Designing a minibinder against acyl-coenzyme A thioesterase THEM4

The target is acyl-coenzyme A thioesterase THEM4 from Clostridia.

Target sequence: MEFLYDHMGFACGEQNPQGLHLKFETNGEKVWSTFTPKPEHQGYPGLMHGGLITTVMDEVMARCVNLLGFHGVTARMELRFREGIPIGETIKVEASIVNARKTIVDLEANTYLSNGKLAAEAKARFMVIGKIEEDKKFMNSNNGVKN

Starting binder: SDSDDAGANMLVAAFLRRAAQEPIPVESLDPEKLVEALELLPPAIAEAVRELLREFIAAVESVDDGEGPREVQVGRNTAIIRREGGLVLVRPVN

All structures and effects on binding here are computed predictions, with nothing measured.

1. With the starting binder as the reference, what does the mutation E39W do?

Result: It is predicted to be strongly damaging. The binder's loop residue Glu39 makes a backbone-to-backbone hydrogen bond with target Lys102 and rests against Lys102 and Thr103. The variant cannot be placed reliably; perhaps tryptophan's double ring fits poorly here.

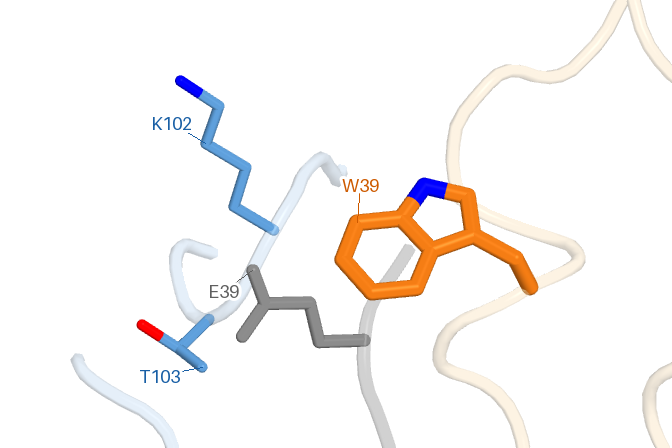
E39W near target Lys102 and Thr103, overlaid on the reference pose, with the old side chain gray, the new one orange and target residues blue. Only one of the repeated predictions is pictured each time, with dashes for its possible hydrogen bonds; a bond that most other predictions lack is treated as absent in the text.

2. How does A37N, in the second helix, fare?

Result: The prediction is that it is severely damaging. Binder Ala37 also hydrogen-bonds to target Lys102, and with asparagine no dependable complex emerges. That bond involves only backbone atoms, so it does not explain the loss.

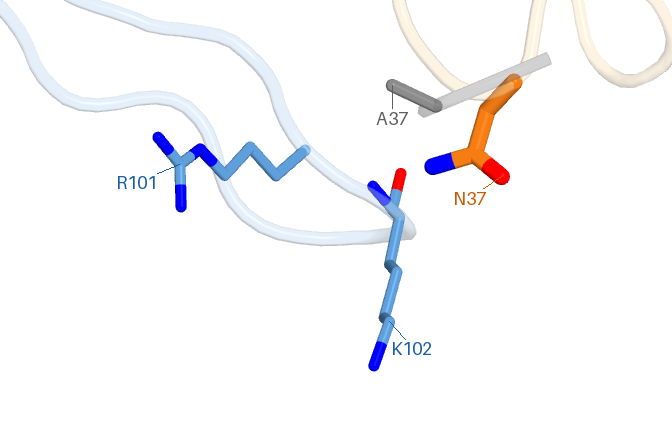
A37N beside target Arg101 and Lys102.

3. What follows from R18H in the first helix?

Result: This mutation is predicted to be highly damaging. Binder Arg18 hydrogen-bonds to the target's Val98 backbone and to Asn99. Shorter and usually uncharged, histidine probably cannot replace those bonds, and the binder's placement becomes uncertain.

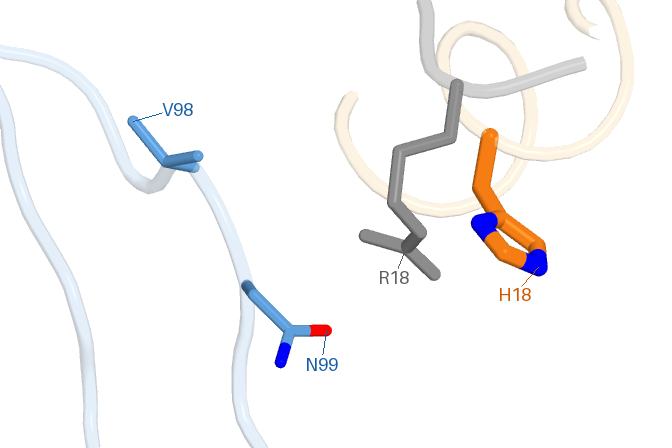
R18H with target Val98 and Asn99.

4. What is the effect of S3L, early in the first helix?

Result: S3L is predicted to be advantageous and gives the new reference. Binder Ser3 hydrogen-bonds to the backbone of target Glu2, whereas leucine lies against target Met1, Leu67 and Phe138. This nonpolar contact plausibly outweighs losing both the bond and binder Met10's contact with target Val31.

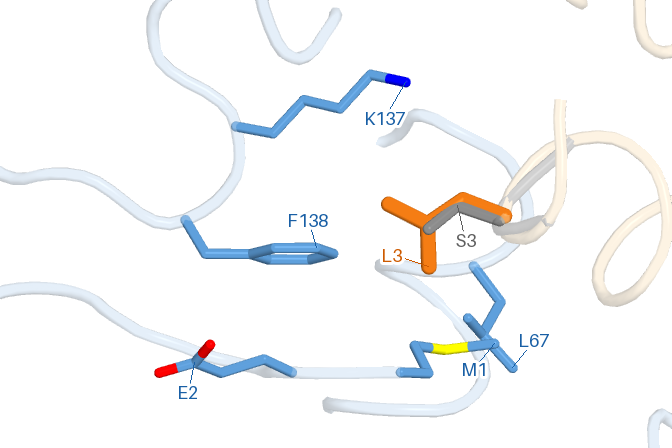
S3L among target Met1, Glu2, Leu67, Lys137 and Phe138.

5. How do N9S and E32D perform together?

Result: The pair is predicted to be advantageous and is carried forward. In the binder's first helix, Ser9 keeps asparagine's hydrogen bond to the target's Gly28 backbone, and Met10 regains target Val31. Position 32, in the second helix, has no lasting target contact before or after. Neither mutation can be credited alone.

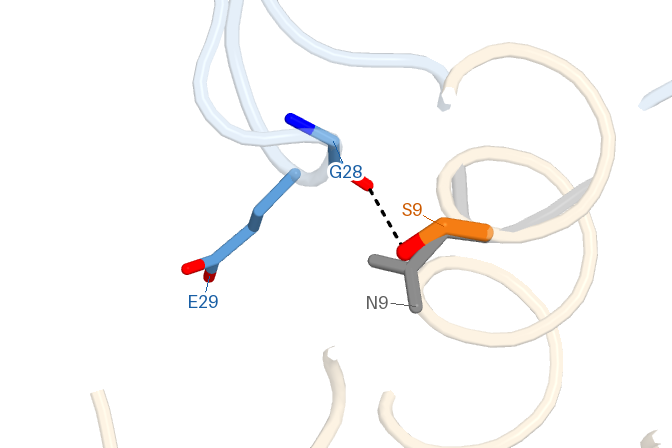
N9S next to target Gly28 and Glu29.

6. What happens with L3P?

Result: Proline is predicted to be advantageous and joins the reference. Binder Leu3 at this stage touches target Leu67, while Pro3 has no steady partner. The contacts do not explain the gain, although proline often suits a helix's first turn.

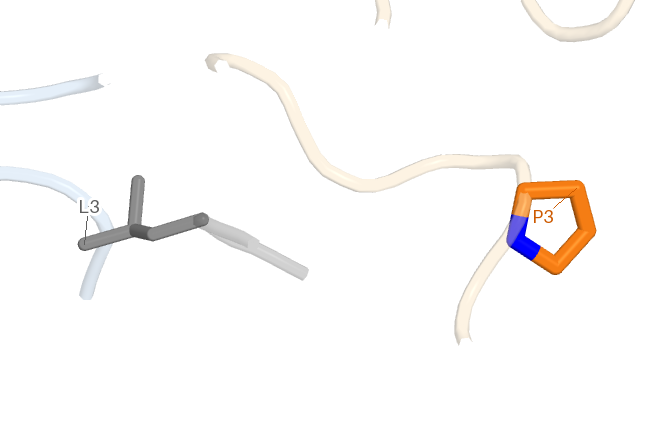
L3P, with the old binder overlaid on the new pose.

7. What comes of combining L11N and I45V?

Result: This step is predicted to be severely damaging. Binder Leu11 and Ile45, from the first and third helices, both meet target Leu68, and the variant has no reliable pose. Making one polar and shortening the other may undo a shared hydrophobic patch.

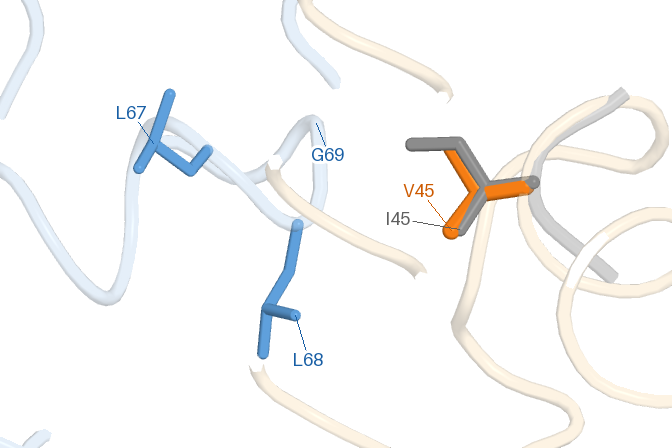
I45V overlaid on the reference pose, near target Leu67, Leu68 and Gly69.

8. How does the loop mutation L40K compare with the reference?

Result: It is predicted to be damaging. Binder Leu40 leans on target Lys131, whereas lysine only grazes that residue and target Phe70. Poorer packing and neighbouring positive charges may outweigh a new contact between binder Pro42 and target Phe70.

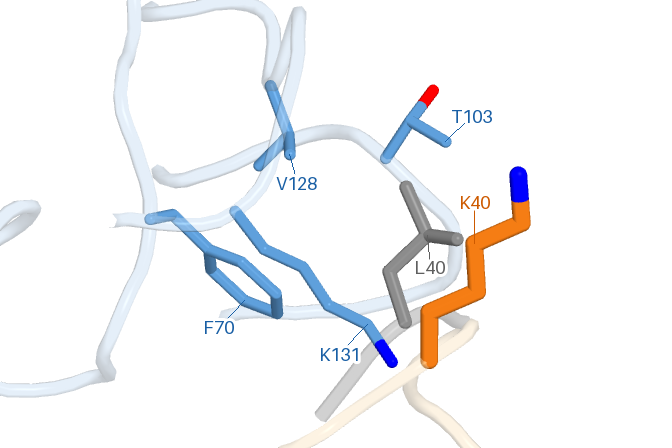
L40K with target Phe70, Thr103, Val128 and Lys131.

9. What does R76Q do in another binder loop?

Result: Glutamine here is predicted to be damaging. A salt bridge from binder Arg76 to target Glu2 gives way to a hydrogen bond with the target's Gly28 backbone, apparently a poor exchange.

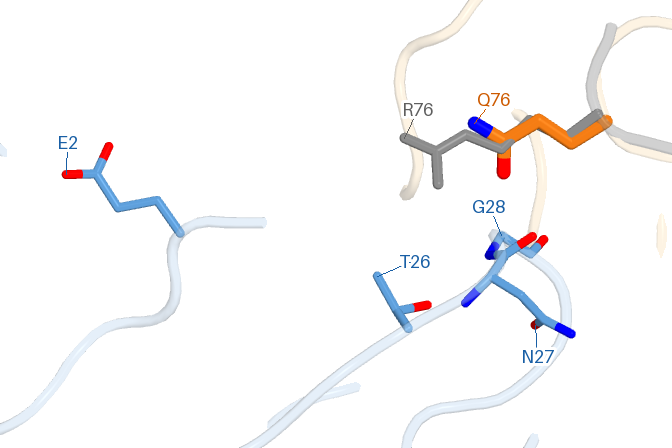
R76Q near target Glu2, Thr26, Asn27 and Gly28.

10. What if L40K is paired with P42D?

Result: The combination is predicted to be strongly damaging. In the reference loop, Leu40 touches target Lys131 and Pro42 touches target Gly69; the variant cannot be positioned with confidence. Since L40K alone costs less, P42D probably adds harm, perhaps by loosening the loop.

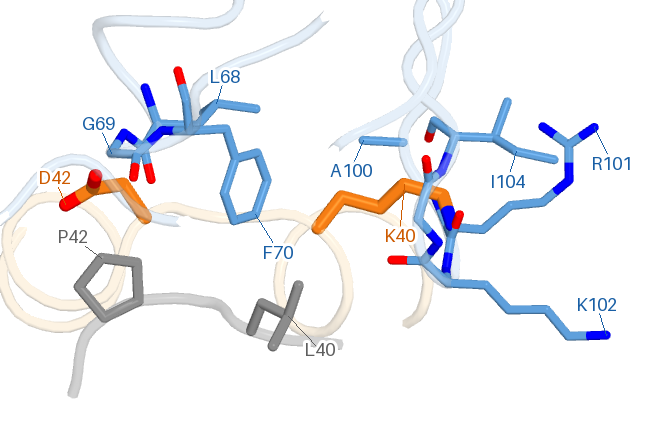
P42D and L40K overlaid on the reference pose, with target Leu68 to Phe70 and Ala100 to Ile104.

11. How does N77E, in the second strand, turn out?

Result: It is predicted to be highly damaging. Binder Asn77 has no persistent target contact, but glutamate brings a negative charge close to target Glu29. Repulsion likely overrides two gains: binder Pro3 meets target Phe138, and binder Asp4 forms a salt bridge with target Lys137.

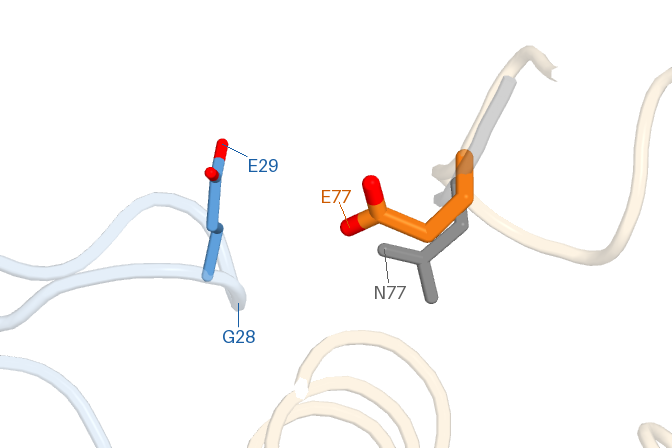
N77E beside target Gly28 and Glu29.

12. What does G7V do to the design?

Result: Valine is predicted to be severely damaging. Gly7, in the binder's first helix, just brushes target Leu67 and Leu68. A branched side chain may not fit there, which would account for the lack of a credible pose.

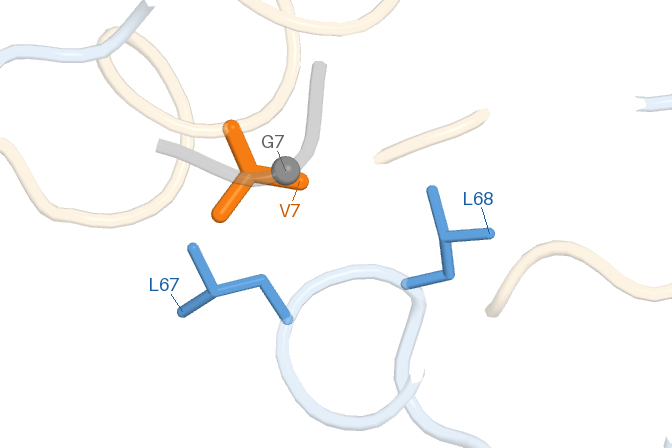
G7V with target Leu67 and Leu68.

13. What is the outcome of L11Y with R18A?

Result: Together they are predicted to be strongly damaging. No trustworthy complex emerges. Alanine cannot supply binder Arg18's hydrogen bonds to target Val98 and Asn99, and tyrosine may crowd target Leu68, the partner of binder Leu11. Their separate shares are unknown.

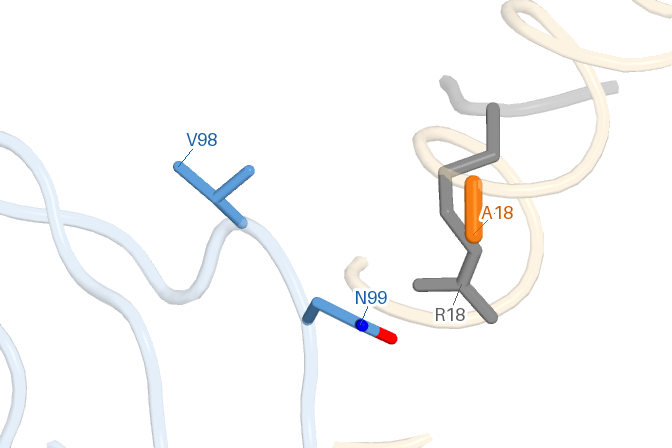
R18A near target Val98 and Asn99.

14. How do the loop mutations L38I and L40Q fare?

Result: This step is predicted to be damaging. Binder position 38 loses target Ala100 and Arg101, while position 40 moves from target Lys131 to Lys102. Binder Ala37 and Glu39 lose their backbone bonds to Lys102, with Ala37 bonding to target Ala100 instead. The segment seems to slip along the target.

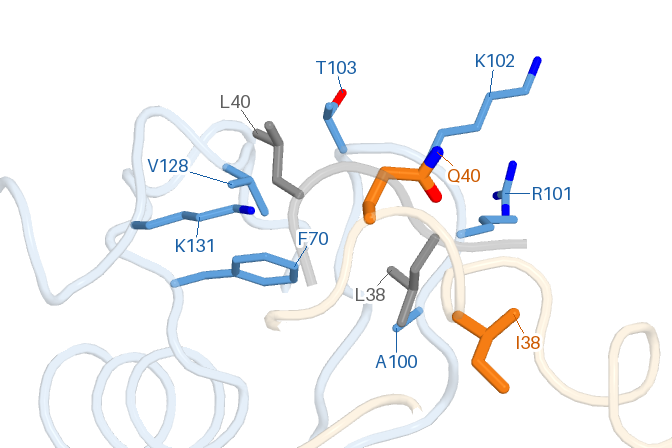
L40Q and L38I with target Phe70, Ala100 to Thr103, Val128 and Lys131.

15. What happens when P3L, D5E, M10L and A37E arrive together?

Result: The set is predicted to be advantageous and becomes the reference. Binder Leu3 meets target Phe138, while Glu5 has no steady partner. Binder Leu10 keeps methionine's backbone bond to target Gly28 and its packing, except against Ile97. Binder Glu37 retains the bond to target Lys102, so alanine is not essential there. Binder Asp4 gains a salt bridge to target Lys137 but also nears the like-charged Glu134. The binder's Ala6 and Leu11 lose target Leu67 and Leu68 respectively, and Ser9 loses its hydrogen bond. No single mutation can claim the gain.

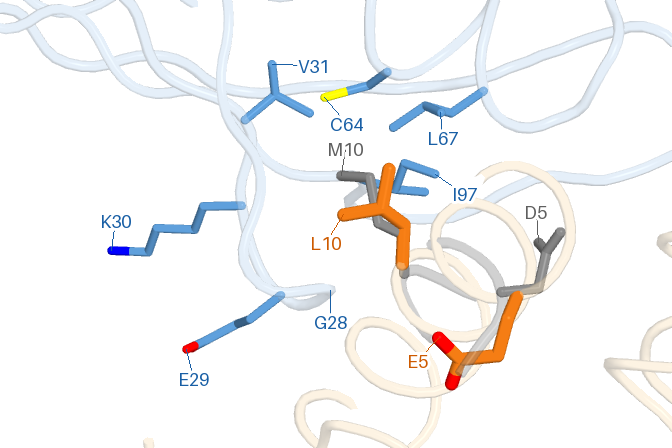
M10L and D5E with target Gly28 to Val31, Cys64, Leu67 and Ile97.

16. What is the effect of E39Q?

Result: The mutation is predicted to be damaging. Binder Gln39 keeps glutamate's contacts with target Lys102 and Thr103. Elsewhere, binder Leu3 gains target Leu67, and binder Asp4 loses its salt bridge. Removing a negative charge near Lys102 may contribute, consistent with step 1.

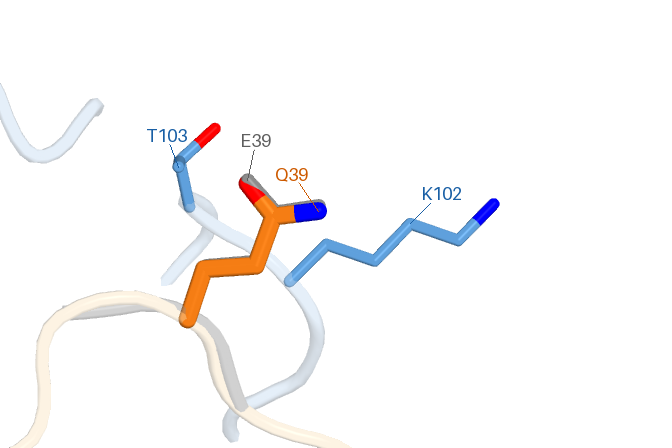
E39Q beside target Lys102 and Thr103.

17. How does the design respond to P42Y with R76L?

Result: These loop mutations are predicted to be highly damaging. Binder position 42 shifts from target Gly69 to Phe70, while Leu76 still touches target Asn27 and Gly28. Binder Leu11 and Leu41 gain packing, but Leu10 loses target Val31 and Arg18 loses its hydrogen bond to target Asn99. Those losses may matter more.

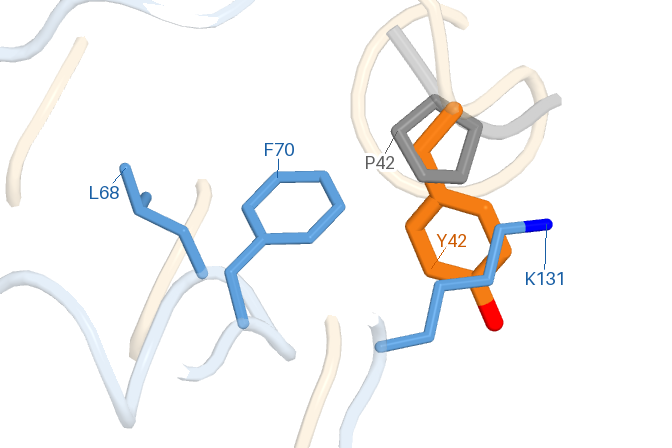
P42Y near target Leu68, Phe70 and Lys131, with the old binder overlaid on the new pose.

18. What do S1L, E39Y, L40S and L41P do together?

Result: The group is predicted to be damaging. At the binder's tip, Leu1 gains target Asn27. In its loop, Tyr39 keeps glutamate's contacts, Ser40 replaces packing with hydrogen bonding to target Lys131, and Pro41 only skims target Phe70, where Leu41 rests in the reference. The new contacts may not repay the lost charge and hydrophobic packing.

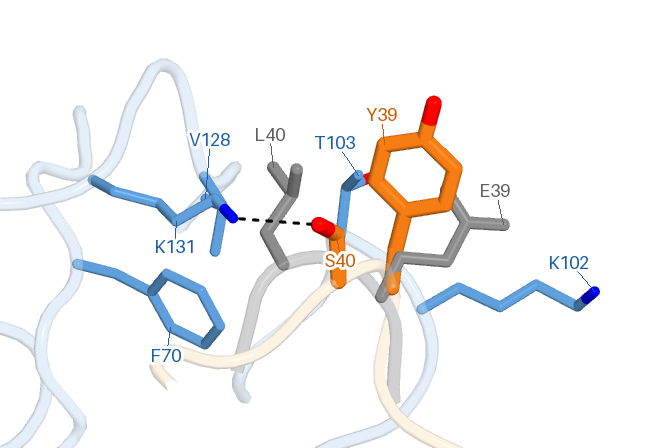
E39Y and L40S with target Phe70, Lys102, Thr103, Val128 and Lys131.

The best design comes from step 15. It carries S3L, D5E, N9S, M10L, E32D and A37E, together predicted to be strongly advantageous over the start, and its interface is modelled with confidence.

Final binder: SDLDEAGASLLVAAFLRRAAQEPIPVESLDPDKLVEELELLPPAIAEAVRELLREFIAAVESVDDGEGPREVQVGRNTAIIRREGGLVLVRPVN

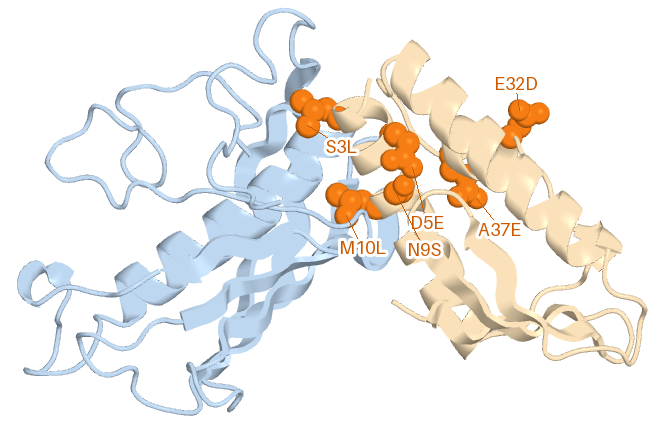
The whole final complex, with the target pale blue, the binder pale orange and side chains that differ from the start as orange spheres.

The predictions favor a binder whose first helix sets a hydrophobic residue, leucine or methionine, at position 10 against target Gly28 to Val31, Cys64 and Leu67. That helix does best with glycine at 7 and arginine at 18, which reaches target Val98 and Asn99. Position 3 accepts leucine or proline. Leucine at 11 and isoleucine at 45 seem worth keeping, though they are changed only in combinations.

Along binder positions 37 to 42, the predictions favor backbone bonds from 37 and 39 to target Lys102, with alanine or glutamate at 37 and glutamate at 39. They also favor leucine at 40 against target Lys131 and, on evidence from combined mutations, leucines at 38 and 41 and proline at 42. Arginine is preferred at binder position 76. They argue against asparagine at 37, polar residues at 40, added bulk at 7, and a negative charge at 77 beside target Glu29.